# Substitutions in a minibinder against a YHS domain-containing protein

The target was a YHS domain-containing protein from Alphaproteobacteria.

Target sequence: MICHGILKTPGKVLAASIMFGIGAITPASAEELLNTHEGVAMDGFDVVAYFSENAPAVGLEQHAITYKGSEWLFSSAENAAAFESSPEKYAPQFNGFCSYAVSEGYGAEVDFIKGWAVLDGKLYLNWNEETKDEFVAEHTTRVGSAESAWPAVHSGIQDGSVPLYRHADEPTEGISHPQTQDFNG

Starting binder sequence: SASEELRRELREYRRDPDVQDLIRSARILERRYDDVRSIPRADRVSVEYLELYAPFNRAFRRFERSLRRFLARNFRDDEARRIYERYASRFRIQ

Backbone model:
């Protein structure tokens, strides 16, 4: 008895070969673009801590998980396990880009210490504390605008058709993305 | 210092732009590490500490990636691992 790909179901065997190709149907680059720094998500802050402690916390090397091609660091094994079991529950909205900027049709970096808010069980990151306060004050409208704009902003950041703004004091080295530039600077 | 020890150990590659960039990244990392370490352990949950940690973490990751890339290209795996641990361990916070 052959449990997989019995000859009477050659489509399952071809589907396995096609499933490899079909598994690549969603462009990984278009959906997998996360706001990372040196391959690390959340700038190394523990994404679960925003929910469980209502505060940012430093992630540790010994509590790392690879998710969507990036490293995610956690302050404890418990937080790492919580993330691993339900990553969509904790991952920031709009792949960690500034929620306010997405709602306006462009990309921007965020302040992981002061620019965060958890609203209706979802983590939103913003350029700075003042931008976060504006996003929160207008969130019922801004969340909808950001969700509508996100597909275009996401692909536009990736292909360079939408600008991505960075803080002036961010460390950079080597060749940067052509659209990257200091905001207000 | 760790950055000077690394520069001396890699002296035969001193003309390699990757080594020049690596040493520059090590010097930046060394300064960020000193900043973070200046905060007493009891205060390592404060906003002041977190604001120093973020640039340190980026500098560490940049240094680590640069070091791994150079070592993988120029050294056998066993020697590469030994050099990596010698220098990266100097900047770990735990």
């Amino acid at each position: 008895m052959i449990c997989h790909g019995i000859l009477k179901t050659p489509g399952k065997v071809l589907a396995a070969s096609i499933m490899f190709g079909i598994g690549a149907i969603t462009p990984a680059s278009a959906e997998e673009l996360l706001n990372t720094h040196e391959g690390v998500a959340m700038d190394g802050f523990d994404v679960v801590a925003y929910f469980s402690e209502n505060a940012p916390a430093v992630g540790l090397e010994q509590h790392a998980i690879t998710y969507k091609g990036s490293e995610w660091l956690f302050s404890s094994a418990e937080n790492a396990a919580a993330f691993e079991s339900s990553p969509e529950k904790y991952a920031p909205q709009f792949n960690g880009f500034c929620s306010y900027a997405v709602s306006e049709g462009y990309g921007a970096e965020v302040d992981f210490i002061k620019g965060w808010a958890v609203l209706d069980g979802k983590l939103y990151l913003n350029w700075n504390e003042e931008t976060k306060d504006e996003f929160v004050a207008e969130h019922t409208t801004r969340v909808g605008s950001a969700e509508s704009a996100w597909p275009a902003v996401h692909s536009g950041i990736q292909d360079g058709s939408v600008p991505l703004y960075r803080h002036a004091d961010e460390p950079t080295e080597g060749i940067s993305h052509p659209q990257t530039q200091d905001f207000n600077g | 210092s760790a950055s000077e020890e690394l520069r001396r150990e890699l002296r035969e590659y001193r003309r390699d732009p990757d080594v020049q960039d690596l040493i520059r990244s090590a010097r930046i990392l060394e300064r960020r590490y000193d900043d973070v370490r200046s905060i007493p352990r009891a205060d390592r949950v404060s906003v002041e500490y977190l604001e120093l940690y973020a640039p340190f973490n980026r500098a560490f990751r940049r240094f680590e990636r640069s070091l791994r890339r150079f070592l993988a290209r120029n050294f056998r795996d066993d020697e590469a691992r030994r050099i990596y641990e010698r220098y990266a361990s100097r900047f770990r916070i735990q």

All structures and effects below were predicted by computation, not measured, and real binding may differ.

## Helix 3 and the target's acidic loops

With p.Asn57Arg, in the binder's third helix, the modelled interface improved. Asn57 had made a hydrogen bond to the backbone of target Asp43. In a shifted pose, arginine kept that bond, added a salt bridge to Asp43 and lay against target Val40 and Gly44. Its long stem and charged tip probably suited a site where nonpolar surface adjoins an acid. This mutant became the parent.

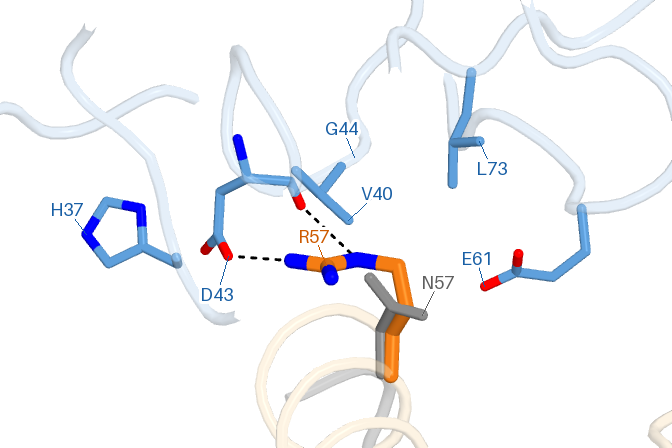
The p.Asn57Arg site among target His37, Val40, Asp43 and Gly44, with the old side chain gray, the new one orange and target residues blue. Only one of the repeated predictions is pictured each time, with dashes for its possible hydrogen bonds; some don't hold up in repeat predictions, and the text doesn't count them.

The pair p.Glu64Arg + p.Asn74His gave a predicted loss. Neither helix 3 position held a steady target contact before or after. The pose shifted and binder Glu51 gained a salt bridge to target Lys114, so the contacts left the loss unexplained. The parent was kept.

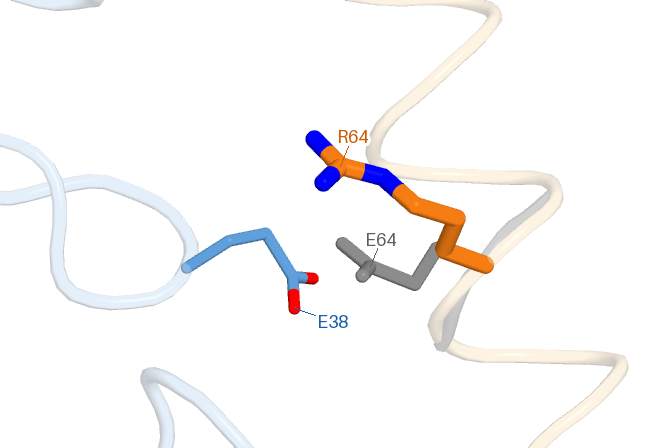
The p.Glu64Arg substitution near target Glu38.

Predicted affinity was essentially unchanged by p.Arg62Lys. Like arginine, lysine rested against target Glu38 and formed a salt bridge with it, suggesting that either positive side chain could serve. As the pose shifted, binder Tyr53 gained contacts with target Gly44 and Phe45, while binder Ala54 left Phe45. The substitution was not retained.

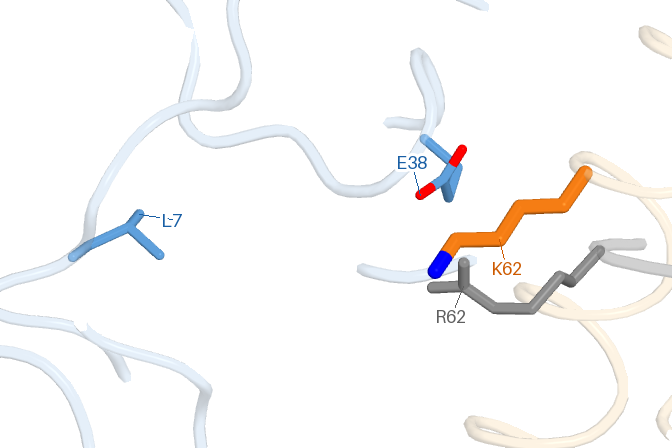
The p.Arg62Lys substitution with target Leu7 and Glu38.

Under p.Arg7Ala + p.Arg57Asn, the modelled interface deteriorated sharply. Position 7, in helix 1, had no stable contact in either form. The restored Asn57 only grazed target Val40, Asp43, Gly44 and Leu73, without arginine's salt bridge or backbone hydrogen bond. The reversion was the likelier cause, although an indirect effect of Ala7 could not be excluded. Both were discarded.

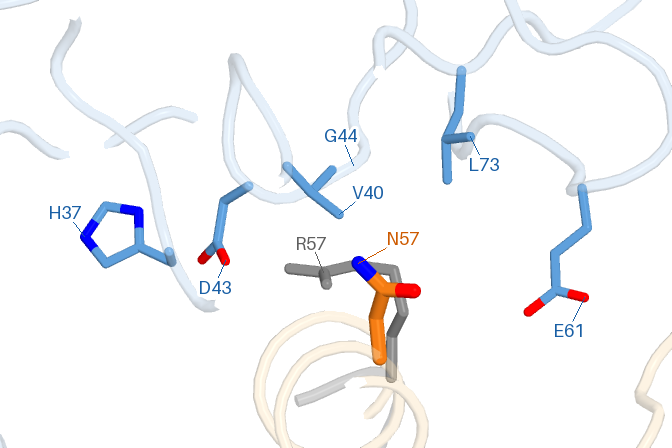
The p.Arg57Asn substitution beside target Val40, Asp43, Gly44 and Leu73.

On its own, p.Glu64Arg was predicted to diminish binding. The parent's Glu64 had no steady partner, whereas arginine, in a shifted pose, formed a salt bridge with target Glu61. The contacts did not explain the loss, but they showed that an added ion pair need not improve an interface. Glu64 stayed.

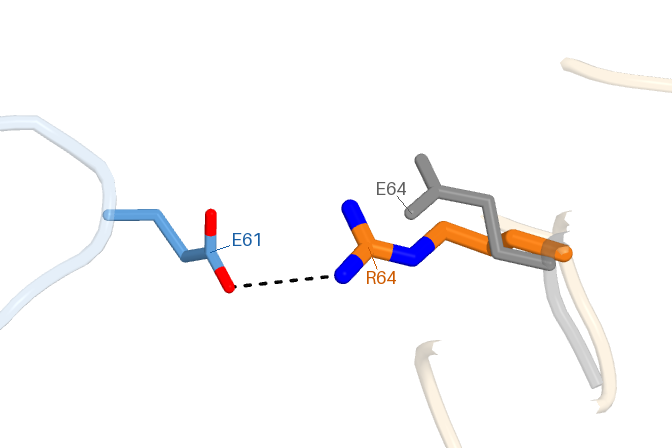
The p.Glu64Arg substitution and target Glu61.

## Helix 4 and the arginines of helix 3

Predicted affinity decreased with p.Glu79Ala, in helix 4. Neither side chain contacted the target steadily, yet the pose moved: binder Ala54 lost contact with target Phe45, and binder Arg61 lost its salt bridge to target Glu71. Any effect was presumably indirect, perhaps through the arrangement of the binder's helices. The mutant was dropped.

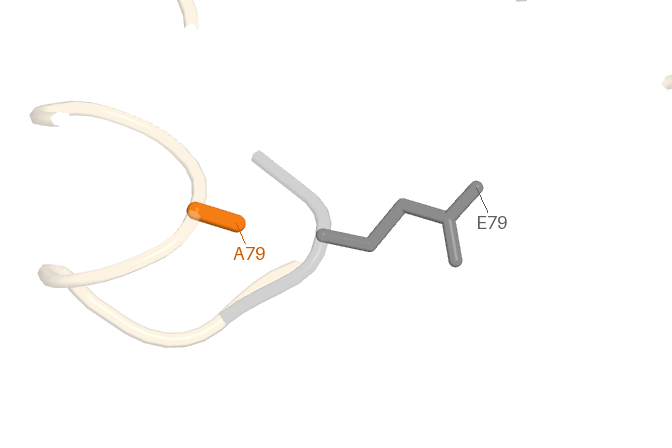
The p.Glu79Ala substitution, with no target residue close enough to draw.

A large predicted loss followed p.Arg57Lys + p.Arg65Tyr. In the parent, Arg57 had engaged target Val40, Asp43 and Gly44, and Arg65 had paired with target Glu38. The mutant could not be placed reliably, so its contacts were unknown. Lysine lacks arginine's flat, hydrogen-bonding guanidinium group, and tyrosine lacks its charge; either might have mattered. Neither was kept.

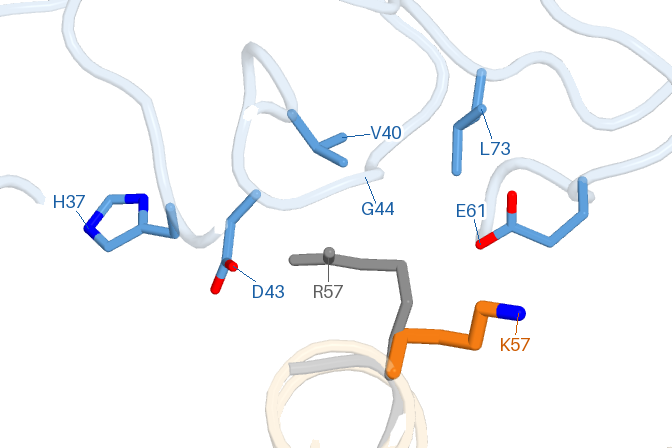
The p.Arg57Lys substitution laid onto the parent's pose, near target Val40, Asp43 and Gly44.

The single substitution p.Arg61Lys made the modelled interface deteriorate. Binder Arg61 had lain against target Glu38 and Val40 and formed salt bridges with target Glu61 and Glu71. Lysine instead touched target His37 and paired with Asp43, and binder Ala54 lost contact with target Phe45 as the pose shifted. Positive charge alone seemed insufficient here, perhaps because arginine's broader tip could span neighbouring acids. Arg61 remained.

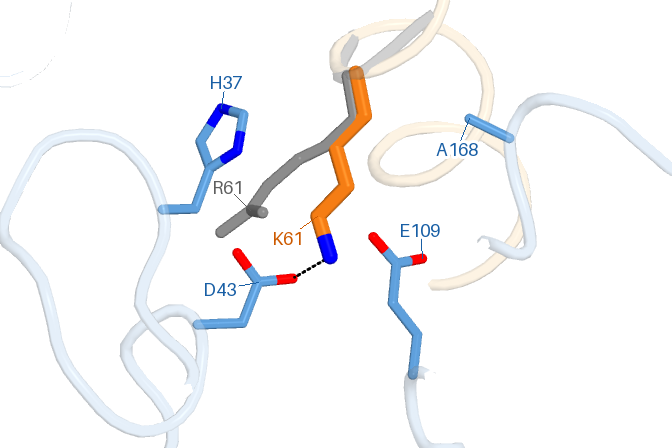
The p.Arg61Lys substitution with target His37, Asp43, Glu109 and Ala168.

## The nonpolar patch and the charged surface beside it

For p.Leu50Val, earlier in helix 3, predicted affinity decreased. Leucine had nestled against target Phe45, Pro56 and Ile113. Valine reached only Ile113, and the binder adopted a different pose. The shorter side chain probably could not cover this nonpolar patch, and it also favors helices less than leucine does. The parent stood.

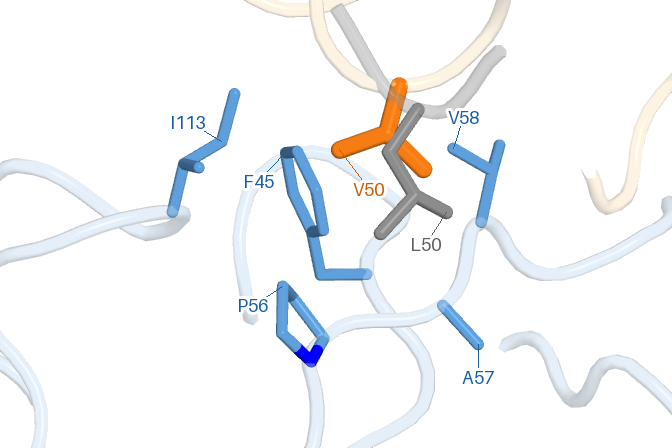
The p.Leu50Val substitution facing target Phe45, Pro56 and Ile113.

The combination p.Arg57Lys + p.Arg58His was predicted to diminish binding greatly. Both arginines had formed salt bridges with target Asp43, and Arg58 had also leaned on target His37 and Glu38. No dependable pose emerged for the mutant. Histidine is shorter and mostly neutral, so the pair may have weakened the hold on Asp43. Lys57 had now appeared in both mutants that could not be placed, but never alone, so its share was uncertain. Both arginines stayed.

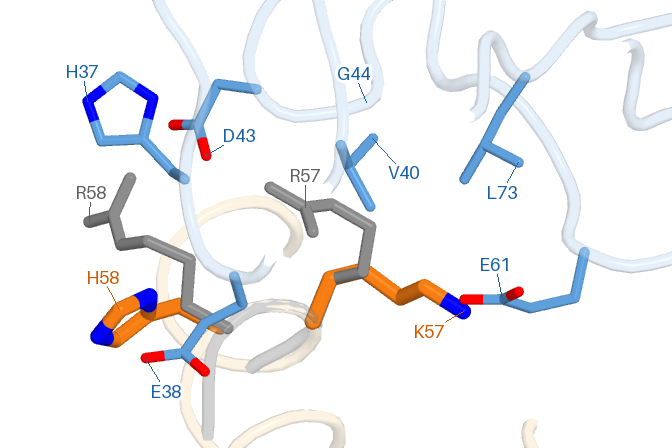
The p.Arg57Lys + p.Arg58His mutant laid onto the parent's pose, near target His37, Glu38 and Asp43.

With p.Val47Phe + p.Tyr53Thr, the predicted loss was severe. Binder Val47 had touched target Ile113 and Lys114, and binder Tyr53 had covered target Val58. Again, the complex could not be modelled with confidence. Phenylalanine may have crowded its site, or threonine may have been too small to replace the ring; the effects could not be separated. The mutant was set aside.

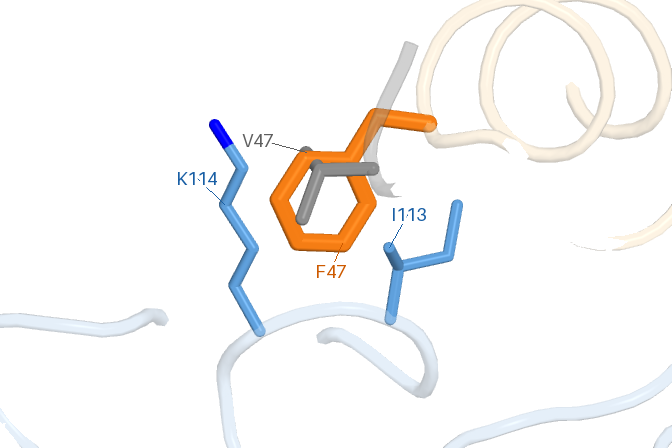
The p.Val47Phe substitution next to target Ile113 and Lys114.

The modelled interface improved with p.Leu50Phe + p.Arg69Asn. Phenylalanine kept leucine's contacts with target Phe45, Pro56 and Ile113 and extended to Ala57 and Val58. Binder Tyr53 gained contact with target Gly44 and Phe45 and a hydrogen bond to the Gly44 backbone, while binder Glu51 and Ala54 lost contact with target Ile113 and Phe45, respectively. Position 69 had no steady partner either way. Fuller coverage of the patch by the ring was the plausible explanation, though neither substitution was tested alone. This mutant became the new parent.

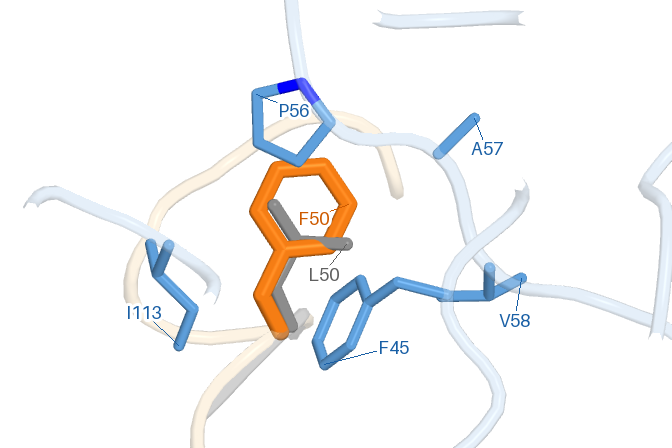
The p.Leu50Phe substitution against target Phe45, Pro56, Ala57, Val58 and Ile113.

Predicted affinity fell steeply with p.Arg57Gly + p.Asn69Asp. In the new parent, Arg57 had hydrogen-bonded to the backbones of target His37 and Asp43, paired with the Asp43 side chain and touched target Val40, Gly44 and Leu73. Glycine kept none of this, and position 69 still made no stable contact. Binder Arg61 moved from target Glu61 and Glu71 to Asp43, and binder Arg58 lost contact with target Glu38. Removing the Arg57 side chain probably dominated, and glycine may also have loosened the helix. Neither substitution was carried forward.

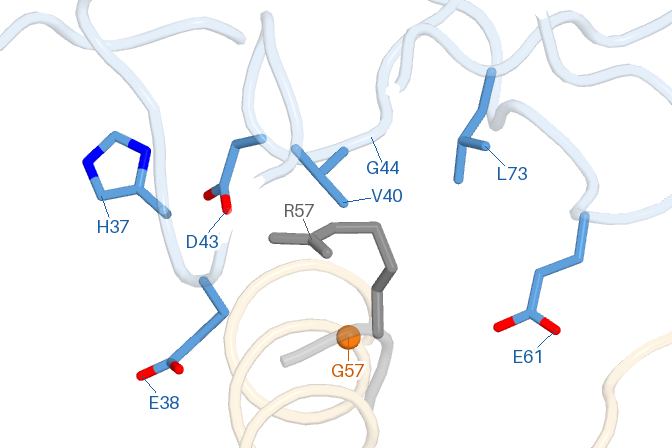
The p.Arg57Gly substitution among target His37, Val40, Asp43, Gly44 and Leu73.

The result of p.Phe50Leu + p.Arg73Ala was a predicted loss. Leucine retained target Phe45, Pro56 and Ile113 but no longer reached Ala57 or Val58. Binder Tyr53 lost its Gly44 hydrogen bond and Phe45 contact, although binder Glu51 returned to target Ile113. Position 73 had no steady contact before or after. Because Asn69 was still present, the result supported the ring as the source of the earlier gain, without isolating it from Ala73. The parent was kept.

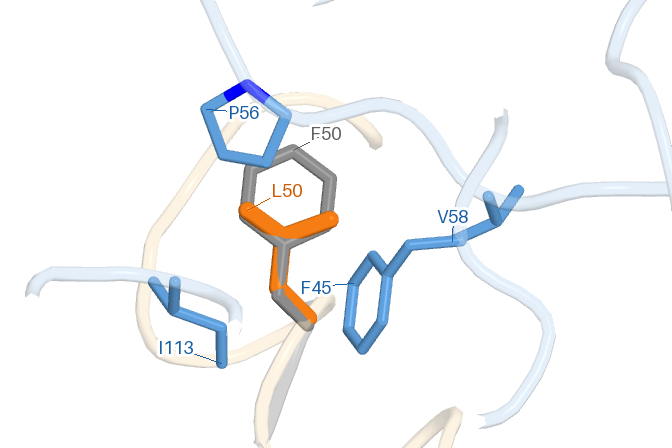
The p.Phe50Leu substitution with target Phe45, Pro56, Val58 and Ile113.

Predicted binding held about level with p.Arg62Lys + p.Phe75Leu. Despite a shift in pose, lysine again preserved the packing and salt bridge with target Glu38. Position 75, in a binder loop, made no lasting target contact with either side chain. The parent remained in place.

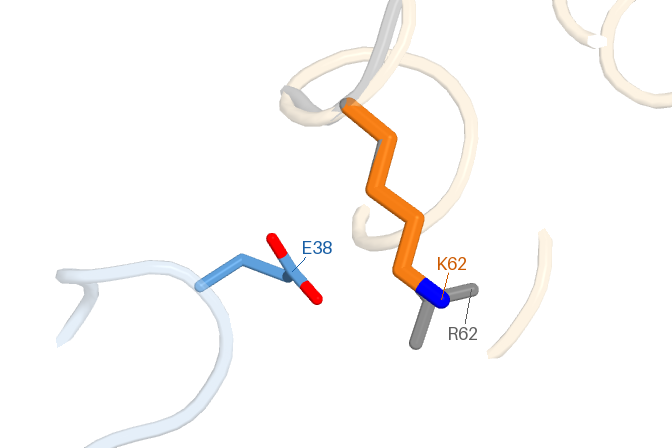
The p.Arg62Lys substitution beside target Glu38.

## The whole interface

The best design carried p.Leu50Phe + p.Asn57Arg + p.Arg69Asn. Its interface was modelled with confidence, and its predicted binding was far better than that of the starting binder.

Final binder sequence: SASEELRRELREYRRDPDVQDLIRSARILERRYDDVRSIPRADRVSVEYFELYAPFRRAFRRFERSLRNFLARNFRDDEARRIYERYASRFRIQ

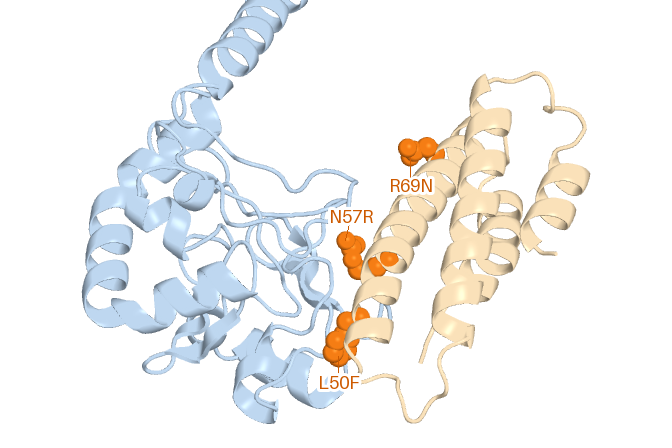
The final complex, with the target pale blue, the binder pale orange and the side chains that differ from the start as orange spheres.

The predictions favored a helix presenting nonpolar side chains to one part of the target and positive ones to the next. Binder position 50 did best with a large hydrophobic residue, phenylalanine, spread over target Phe45, Pro56, Ala57, Val58 and Ile113. Beside it, binder Val47 touched target Ile113 and Lys114, and binder Tyr53 combined ring packing with hydrogen bonds to the backbones of target Gly44 and Gly59.

On the acidic side, the predictions favored arginine at binder position 57, where it joined packing, backbone hydrogen bonds and a salt bridge to target Asp43. Arginine also beat lysine at position 61, while either served at position 62 against target Glu38. Binder Arg58 and Arg65 supplied further salt bridges, though neither was varied alone.

The predictions argued against shrinking position 50, replacing Arg57, placing arginine at position 64 or combining Phe47 with Thr53. They also cautioned against treating residues away from the target as free to change, since replacing binder Glu79 with alanine brought a predicted loss.